# Tuning a minibinder against a Cys-tRNA deacylase

The target is Cys-tRNA(Pro)/Cys-tRNA(Cys) deacylase from Anaerolineae, possibly a single domain of the protein. Its site centres on an exposed strand edge flanked by loops and helices, where a 64-residue minibinder lays a strand and a helix.

Target sequence: MAKKLNSMRLLEQHQVPYEAITYGEPDAFHDAQEVADIIGVPVSMVYKTLVVMPADNGKPCLALIAADRSLDLKRLAAVMGVKKAAMASHKEAEQQTGLKVGGISALALTHKNWAVYLDQPAVEEEHILVSAGQRGIQLRVPTTALIQIVKAKVADISTE

Starting binder: RLDRAMPGLSPEERAYFERNRAFLDRQLELVRQGKVTFEFGNVPELAAAFAKLRKLVDEIEAAR

In silico complex, binder last:
């Protein structure tokens, strides 16, 4: 049995059904495309969680985009209402979240009260996969429930 | 494969498996190969049904 993580407890508190998939070696890093290959799902279904730093010293935010897409920082800055934003480095992301890269999850970060932006293509998926907040564990969650729980704002924030 | 192992599922459980057939078949195969661990969260009836399905598949494979 997978150990019950805070992300899983949050989903259960909201009475949301989900699937947990444990893969790979413990604590091993895999990028989101590798995760899609290992779990046998389309790359468009696996969502990576990127930590974004606004230039105005505001709180970080989270951007969720599919594994096969790249973050468009100009579009994201516009929807954030800031002049510029930058992706956190891996070290900054781990420092800000307390989570390891490859295990960063909006479902594990609700206590931070950071804005969450979900890329537009996700609304076409009944379910998407996101990290459980720990490397090696993906959660397959209903997209609408994820949006409601993390209070995601849906926006066009990526490029191919 | 999923169809043969679905006796005793409620209509709601069947509808879920049918909507998610390709995904669940793939996860069942990956679990059988020892490549992933797969669990349902917050749906104990589906978890129980999947565990029965996994046992049935193992028994069929062992009988070959």
């Amino acid at each position: 049995m997978a150990k019950k993580l805070n992300s899983m407890r949050l989903l259960e508190q909201h009475q949301v059904p989900y699937e947990a998939i444990t893969y790979g070696e413990p604590d091993a890093f895999h990028d989101a495309q590798e995760v899609a290959d290992i779990i046998g799902v389309p790359v468009s279904m696996v969502y990576k969680t990127l930590v974004v730093m606004p230039a105005d010293n505001g709180k970080p935010c989270l951007a969720l985009i599919a594994a096969d897409r790249s973050l468009d920082l100009k579009r994201l800055a516009a929807v954030m209402g800031v002049k510029k934003a930058a992706m956190a480095s891996h070290k900054e992301a781990e420092q800000q979240t307390g989570l390891k890269v490859g295990g960063i999850s909006a479902l594990a970060l609700t206590h931070k009260n950071w804005a969450v932006y979900l890329d537009q293509p996700a609304v076409e998926e009944e379910h998407i996969l996101v990290s459980a907040g720990q490397r090696g564990i993906q959660l397959r969650v209903p997209t609408t429930a994820l949006i409601q729980i993390v209070k995601a704002k849906v926006a066009d924030i990526s490029t191919e | 494969r999923l169809d043969r192992a679905m006796p005793g599922l409620s209509p709601e459980e069947r509808a879920y498996f049918e909507r998610n057939r390709a995904f669940l078949d793939r996860q069942l195969e990956l679990v059988r190969q020892g490549k992933v661990t797969f669990e349902f969260g917050n749906v104990p009836e589906l978890a129980a049904a999947f565990a029965k399905l996994r046992k049935l598949v193992d028994e069929i494979e062992a009988a070959r």

All structures and binding effects here come from computation rather than measurement. Each round mutates the running best, initially the starting binder, and is compared with it.

## Round 1: Phe38Tyr and Gly41Ala

Problem: Do Phe38Tyr and Gly41Ala enhance predicted binding?

Solution: No, they greatly diminish it. On the binder's strand, Tyr38 adds a hydrogen bond to target Glu19, while Ala41, just beyond, adds packing on target Tyr18. These gains leave the loss unexplained, and neither mutation can be singled out.

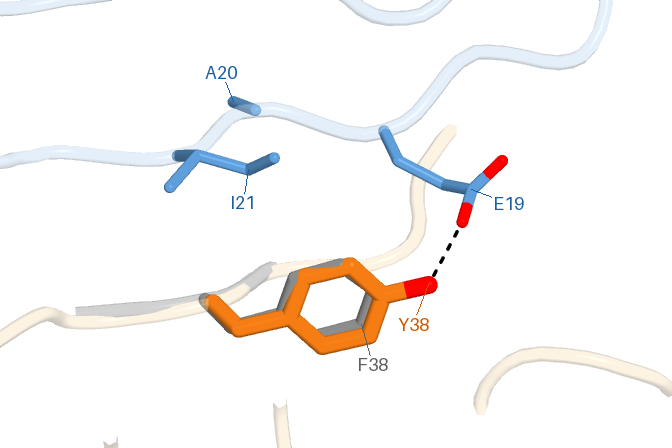
Phe38Tyr beside target Glu19 and Ile21, with the old side chain gray, the new orange and target residues blue. These views use one predicted model apiece and draw its polar contacts as dashes; the text counts only contacts that most of the models share.

## Round 2: Tyr16His

Problem: Does Tyr16His reduce predicted binding?

Solution: Yes, it reduces it. From the binder's second helix, Tyr16 hydrogen-bonds to target Glu19 and Arg140. The shorter histidine makes no lasting contact, probably for lack of reach.

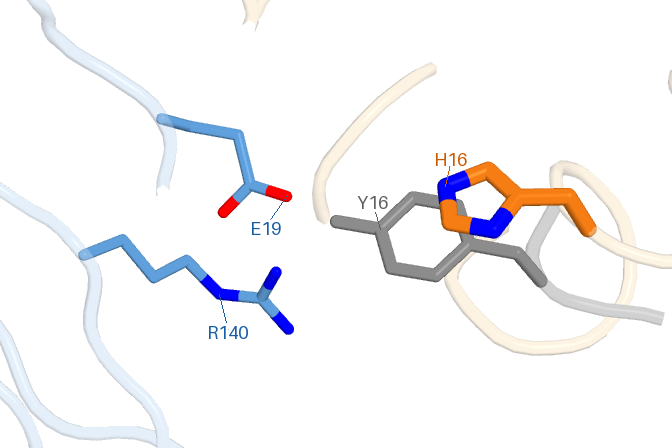
Tyr16His with target Glu19 and Arg140.

## Round 3: Phe23Met and Val36Ala

Problem: Is the Phe23Met and Val36Ala variant predicted to be stronger, weaker or unchanged?

Solution: Weaker. Helix residue Phe23 covers target Ile21, Val41 and Arg140, whereas methionine retains only Arg140. Loop residue 36 trades target Ile21 for Tyr23. Together they may uncover a hydrophobic patch.

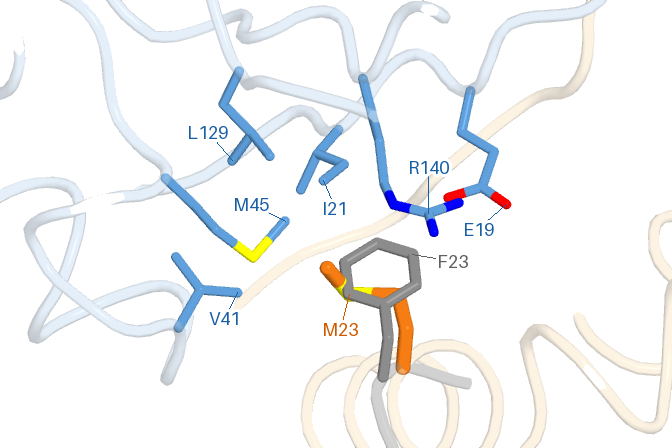
Phe23Met with target Ile21, Val41 and Arg140.

## Round 4: Phe50Tyr

Problem: Does Phe50Tyr enhance predicted binding?

Solution: Yes, greatly. In the binder's third helix, Phe50 has no stable target contact. Tyrosine rests on target Pro17 and hydrogen-bonds to Glu19 and the Tyr18 backbone, perhaps helping the binder settle into position. This becomes the running best.

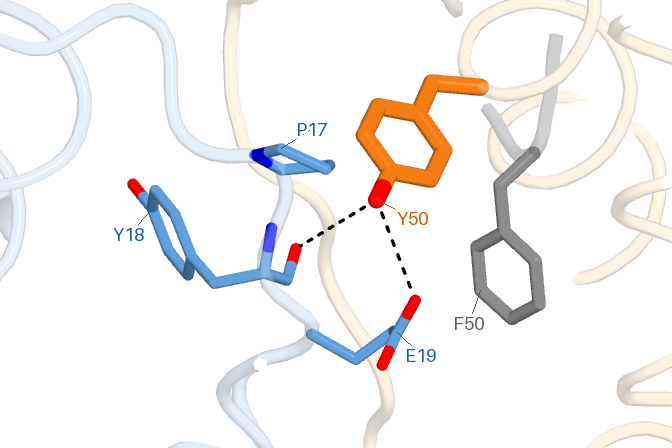
Phe50Tyr with target Pro17, Tyr18 and Glu19, the old binder overlaid on the new pose.

## Round 5: Arg26Leu

Problem: Does Arg26Leu reduce predicted binding?

Solution: Yes, sharply. Helix residue Arg26 only grazes target Ile39 and Gly40. Leucine packs against Gly40, but binder Tyr50 loses its Pro17 packing and Glu19 hydrogen bond, suggesting a disturbance across the interface.

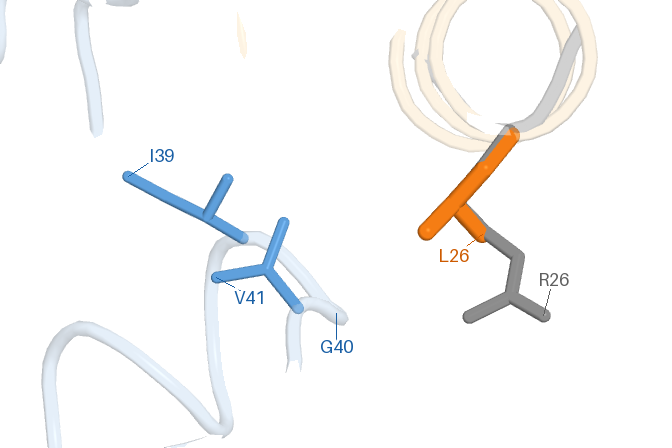
Arg26Leu with target Ile39 and Gly40.

## Round 6: Asn42Asp

Problem: Sort Asn42Asp by predicted binding: stronger, weaker or no change?

Solution: Stronger. This loop residue keeps its backbone hydrogen bond to target Glu12 despite their now matching charges, and binder Glu45 gains packing on target Pro17. The contacts offer no clear explanation. Asp42 joins the running best.

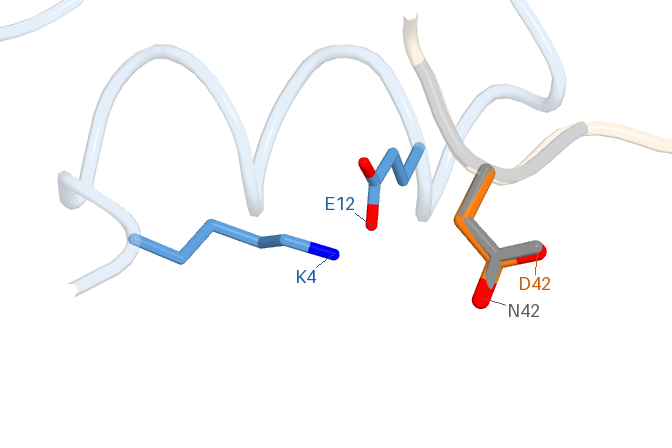
Asn42Asp with target Lys4 and Glu12.

## Round 7: Ala5Leu and Phe38Leu

Problem: Do Ala5Leu and Phe38Leu enhance predicted binding?

Solution: Yes, they enhance it. Position 5, in the first helix, makes no steady target contact either way. Leu38 keeps target Ile21 but releases Glu19, against which binder Tyr16 now packs. Credit cannot be divided, and both carry forward.

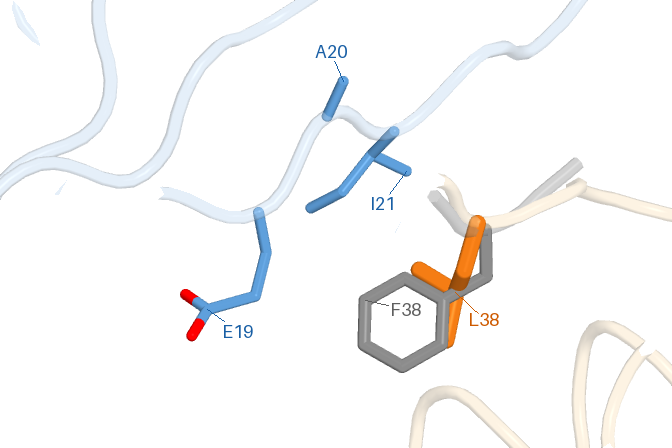
Phe38Leu with target Glu19 and Ile21.

## Round 8: Tyr16Phe and Asn20Glu

Problem: Do Tyr16Phe and Asn20Glu reduce predicted binding?

Solution: Yes, they reduce it. Lacking a hydroxyl, Phe16 loses the hydrogen bond to target Glu19. On the same helix, Glu20 turns a hydrogen bond with target Arg140 into a salt bridge, but approaches the negative Glu126. Either change could be costly.

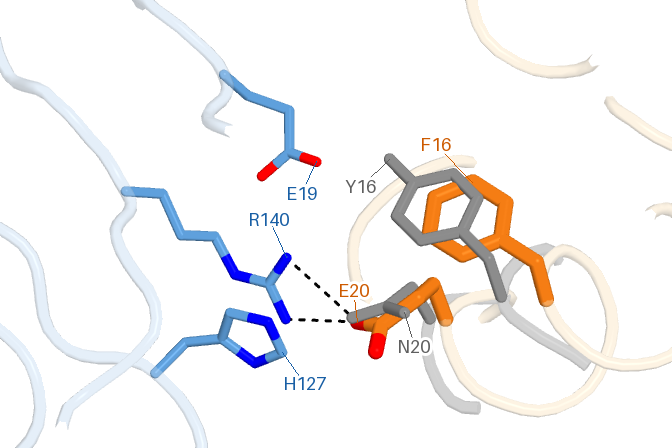
Tyr16Phe and Asn20Glu with target Glu19, His127 and Arg140.

## Round 9: Asp42Glu and Tyr50Phe

Problem: Is the Asp42Glu and Tyr50Phe variant predicted to be stronger, weaker or unchanged?

Solution: Unchanged. Phe50 keeps target Pro17 but gives up tyrosine's hydrogen bonds, while the longer Glu42 forms a salt bridge with target Lys4. The effects may cancel.

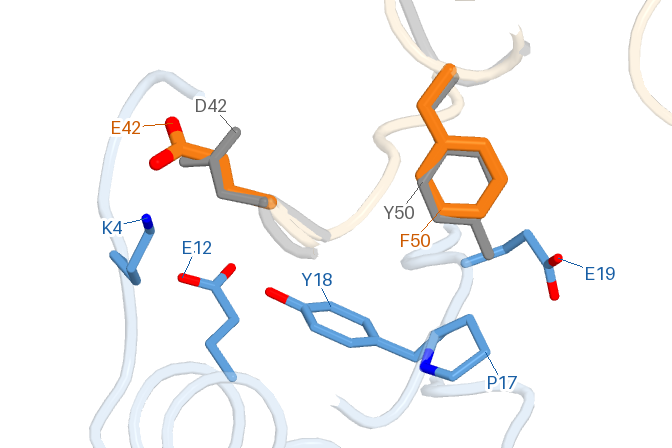
Asp42Glu and Tyr50Phe with target Lys4, Glu12, Pro17 and Glu19.

## Round 10: Glu39Asp

Problem: Does Glu39Asp enhance predicted binding?

Solution: No, it is essentially unaltered. This strand residue pairs with target Ala20 through its backbone, which a shorter side chain leaves intact.

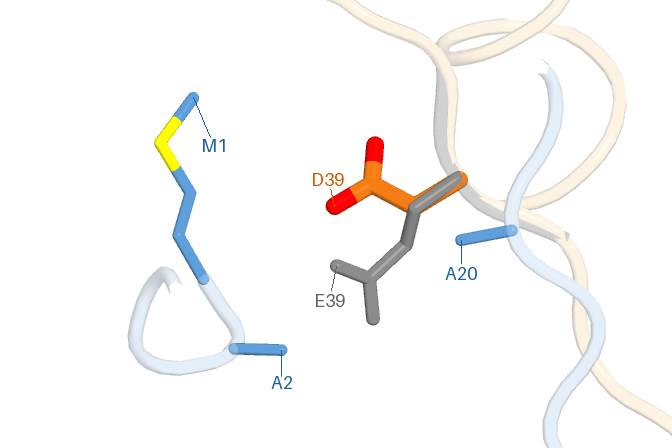
Glu39Asp with target Ala20.

## Round 11: Glu45Met and Tyr50Phe

Problem: Do Glu45Met and Tyr50Phe reduce predicted binding?

Solution: No, it holds. Loop residue Glu45 only brushes target Pro17, whereas methionine packs against it. Phe50 again loses the hydrogen bonds. Either the packing compensates, or those bonds matter less here than round 4 suggests.

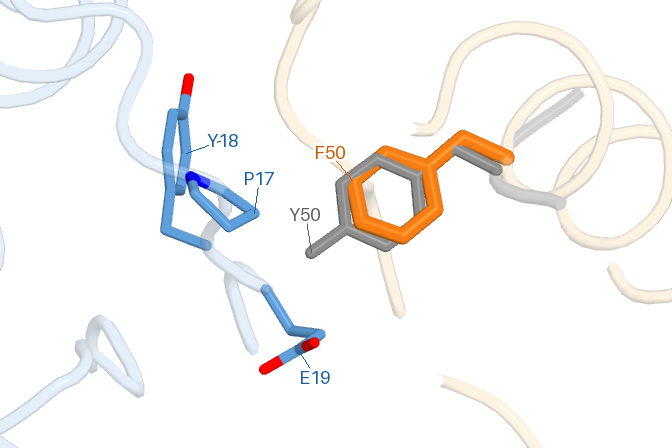
Tyr50Phe with target Pro17, Tyr18 and Glu19.

## Round 12: Arg19Glu and Val36Thr

Problem: Sort the Arg19Glu and Val36Thr pair by predicted binding: stronger, weaker or no change?

Solution: No change. Binder Arg19, on the second helix, hardly reaches target Glu126, so reversing its charge may cost little. Threonine, shaped like valine, keeps target Ile21 and adds Tyr23.

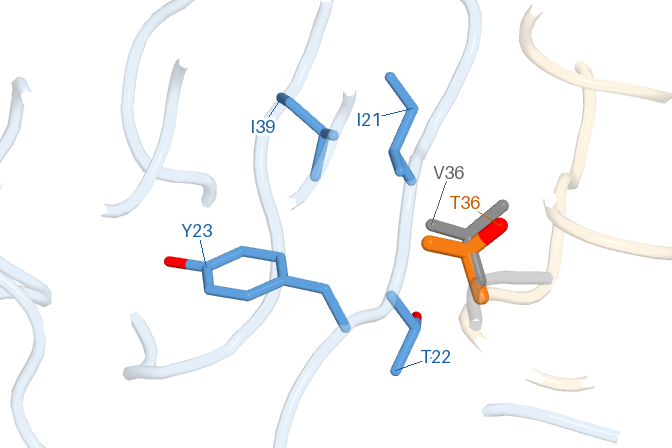
Val36Thr with target Ile21 and Tyr23.

## Round 13: Gln27Thr

Problem: Does Gln27Thr enhance predicted binding?

Solution: No, it stays about level. The shorter helix residue loses glutamine's hydrogen bond to the target Ile39 backbone. Binder Arg26 gains one to the target Gly40 backbone, possibly compensating.

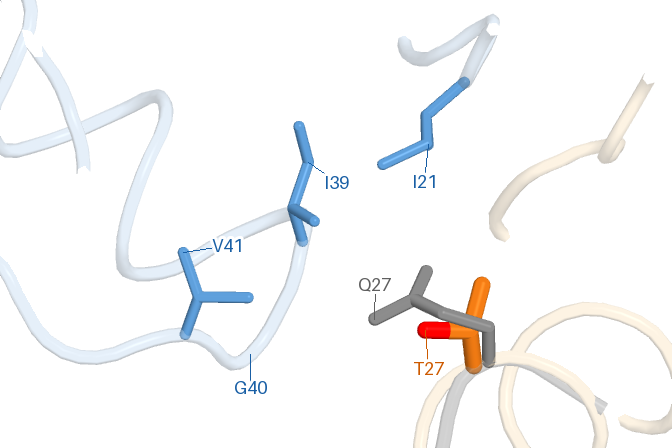
Gln27Thr with target Ile39 and Gly40.

## Round 14: Asn20Gln

Problem: Does Asn20Gln reduce predicted binding?

Solution: Yes, it reduces it. Glutamine still hydrogen-bonds to target Arg140, but binder Tyr16 stops packing on target Glu19. The extra length may fit this spot poorly.

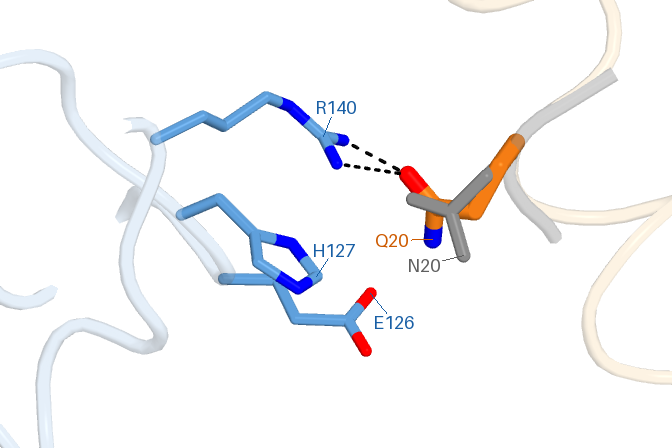
Asn20Gln with target Glu126, His127 and Arg140.

## Round 15: Val36Tyr

Problem: Is the Val36Tyr variant predicted to be stronger, weaker or unchanged?

Solution: Weaker. Tyrosine packs on target Tyr23 and Ile38 and hydrogen-bonds to the latter's backbone, but leaves Ile21, as does binder Leu38. The new contacts apparently cannot replace valine's compact fit.

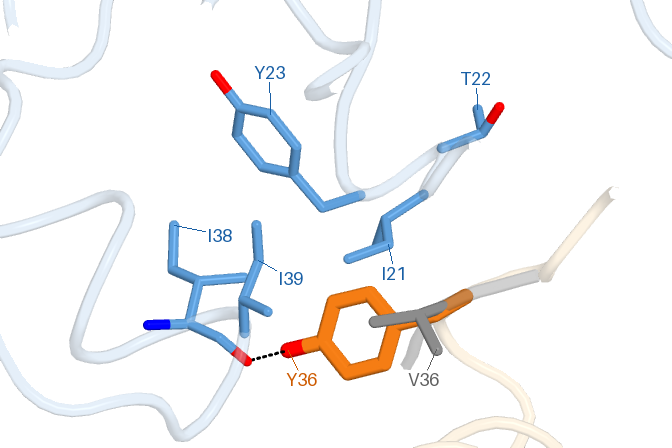
Val36Tyr with target Ile21, Tyr23 and Ile38.

## Round 16: Phe23Tyr and Glu39Asp

Problem: Do Phe23Tyr and Glu39Asp enhance predicted binding?

Solution: No, it is essentially unaltered. The ring at binder position 23 loses target Glu19 but still covers Ile21, Val41 and Arg140. Asp39 keeps the strand pairing.

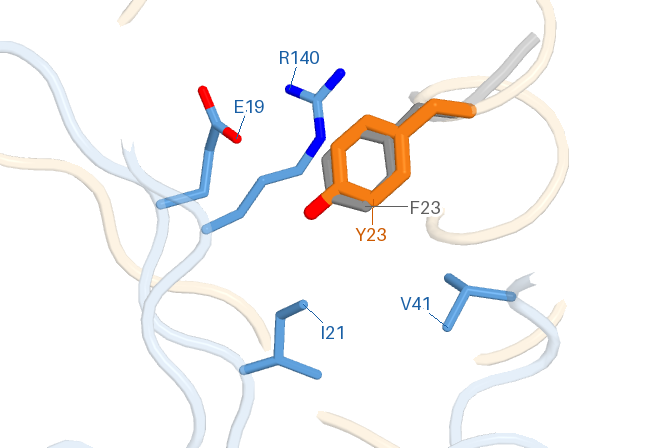
Phe23Tyr with target Glu19, Ile21, Val41 and Arg140.

## Round 17: Asn20Phe and Glu45Ser

Problem: Do Asn20Phe and Glu45Ser reduce predicted binding?

Solution: Yes, they reduce it. Phe20 lies against target Glu126, His127 and Arg140 but cannot make asparagine's hydrogen bond. Ser45, like glutamate, only skims target Pro17. The bulky ring among polar residues is the likelier cause, though it is not tested alone.

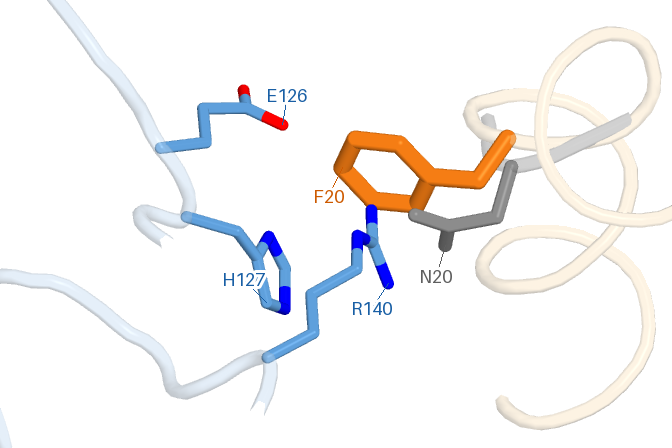
Asn20Phe with target Glu126, His127 and Arg140.

## Round 18: Lys35Leu

Problem: Sort Lys35Leu by predicted binding: stronger, weaker or no change?

Solution: No change. Either side chain at this loop position makes only glancing contact around target Thr22 and Tyr23, so little seems at stake.

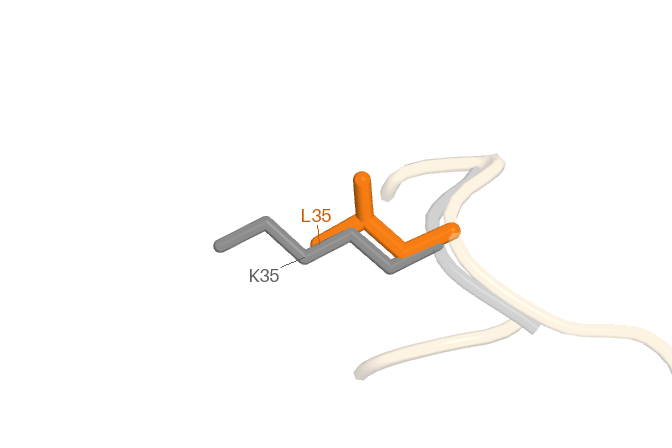
Lys35Leu, with no target residue near enough to draw.

## Round 19: Val36Ile and Glu39Phe

Problem: Do Val36Ile and Glu39Phe enhance predicted binding?

Solution: No, it stays about the same. Ile36 keeps target Ile21 and adds Ile39. Phe39 preserves backbone pairing with target Ala20 and also packs against it, without evident benefit.

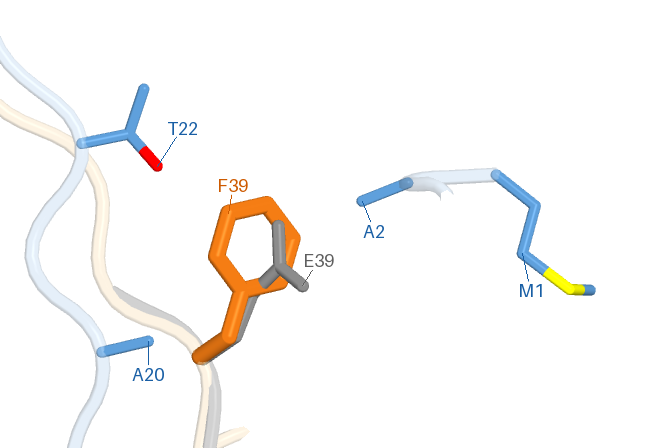
Glu39Phe with target Ala20 and Thr22.

## What this target wants

The overall best comes from round 7. It carries Ala5Leu, Phe38Leu, Asn42Asp and Phe50Tyr, and is predicted to bind far better than the start, with a confidently modelled interface.

Final binder: RLDRLMPGLSPEERAYFERNRAFLDRQLELVRQGKVTLEFGDVPELAAAYAKLRKLVDEIEAAR

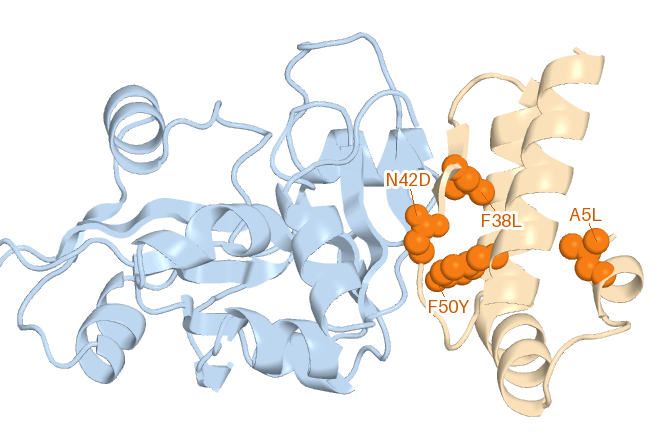
The final complex, target pale blue and binder pale orange, with side chains that differ from the start as orange spheres.

The predictions favor backbone pairing of binder residues 37, 39 and 41 with target Thr22, Ala20 and Tyr18, with freedom in the side chain at 39. Over target Ile21, they favor an aromatic ring at binder position 23, a compact branched residue at 36, and leucine at 38, a gain seen only alongside Leu5.

For the polar patch at target Glu19 and Arg140, they favor binder Tyr16 and the short Asn20. Near target Pro17 and Glu12, they favor binder Tyr50 and Asp42, although Phe50 holds level when paired with Glu42 or Met45.

They disfavor histidine at binder position 16, larger residues at 20, leucine at 26, tyrosine at 36, and the pairs Tyr38 with Ala41 and Met23 with Ala36. Several of these add contacts, so a new contact alone does not promise better predicted binding.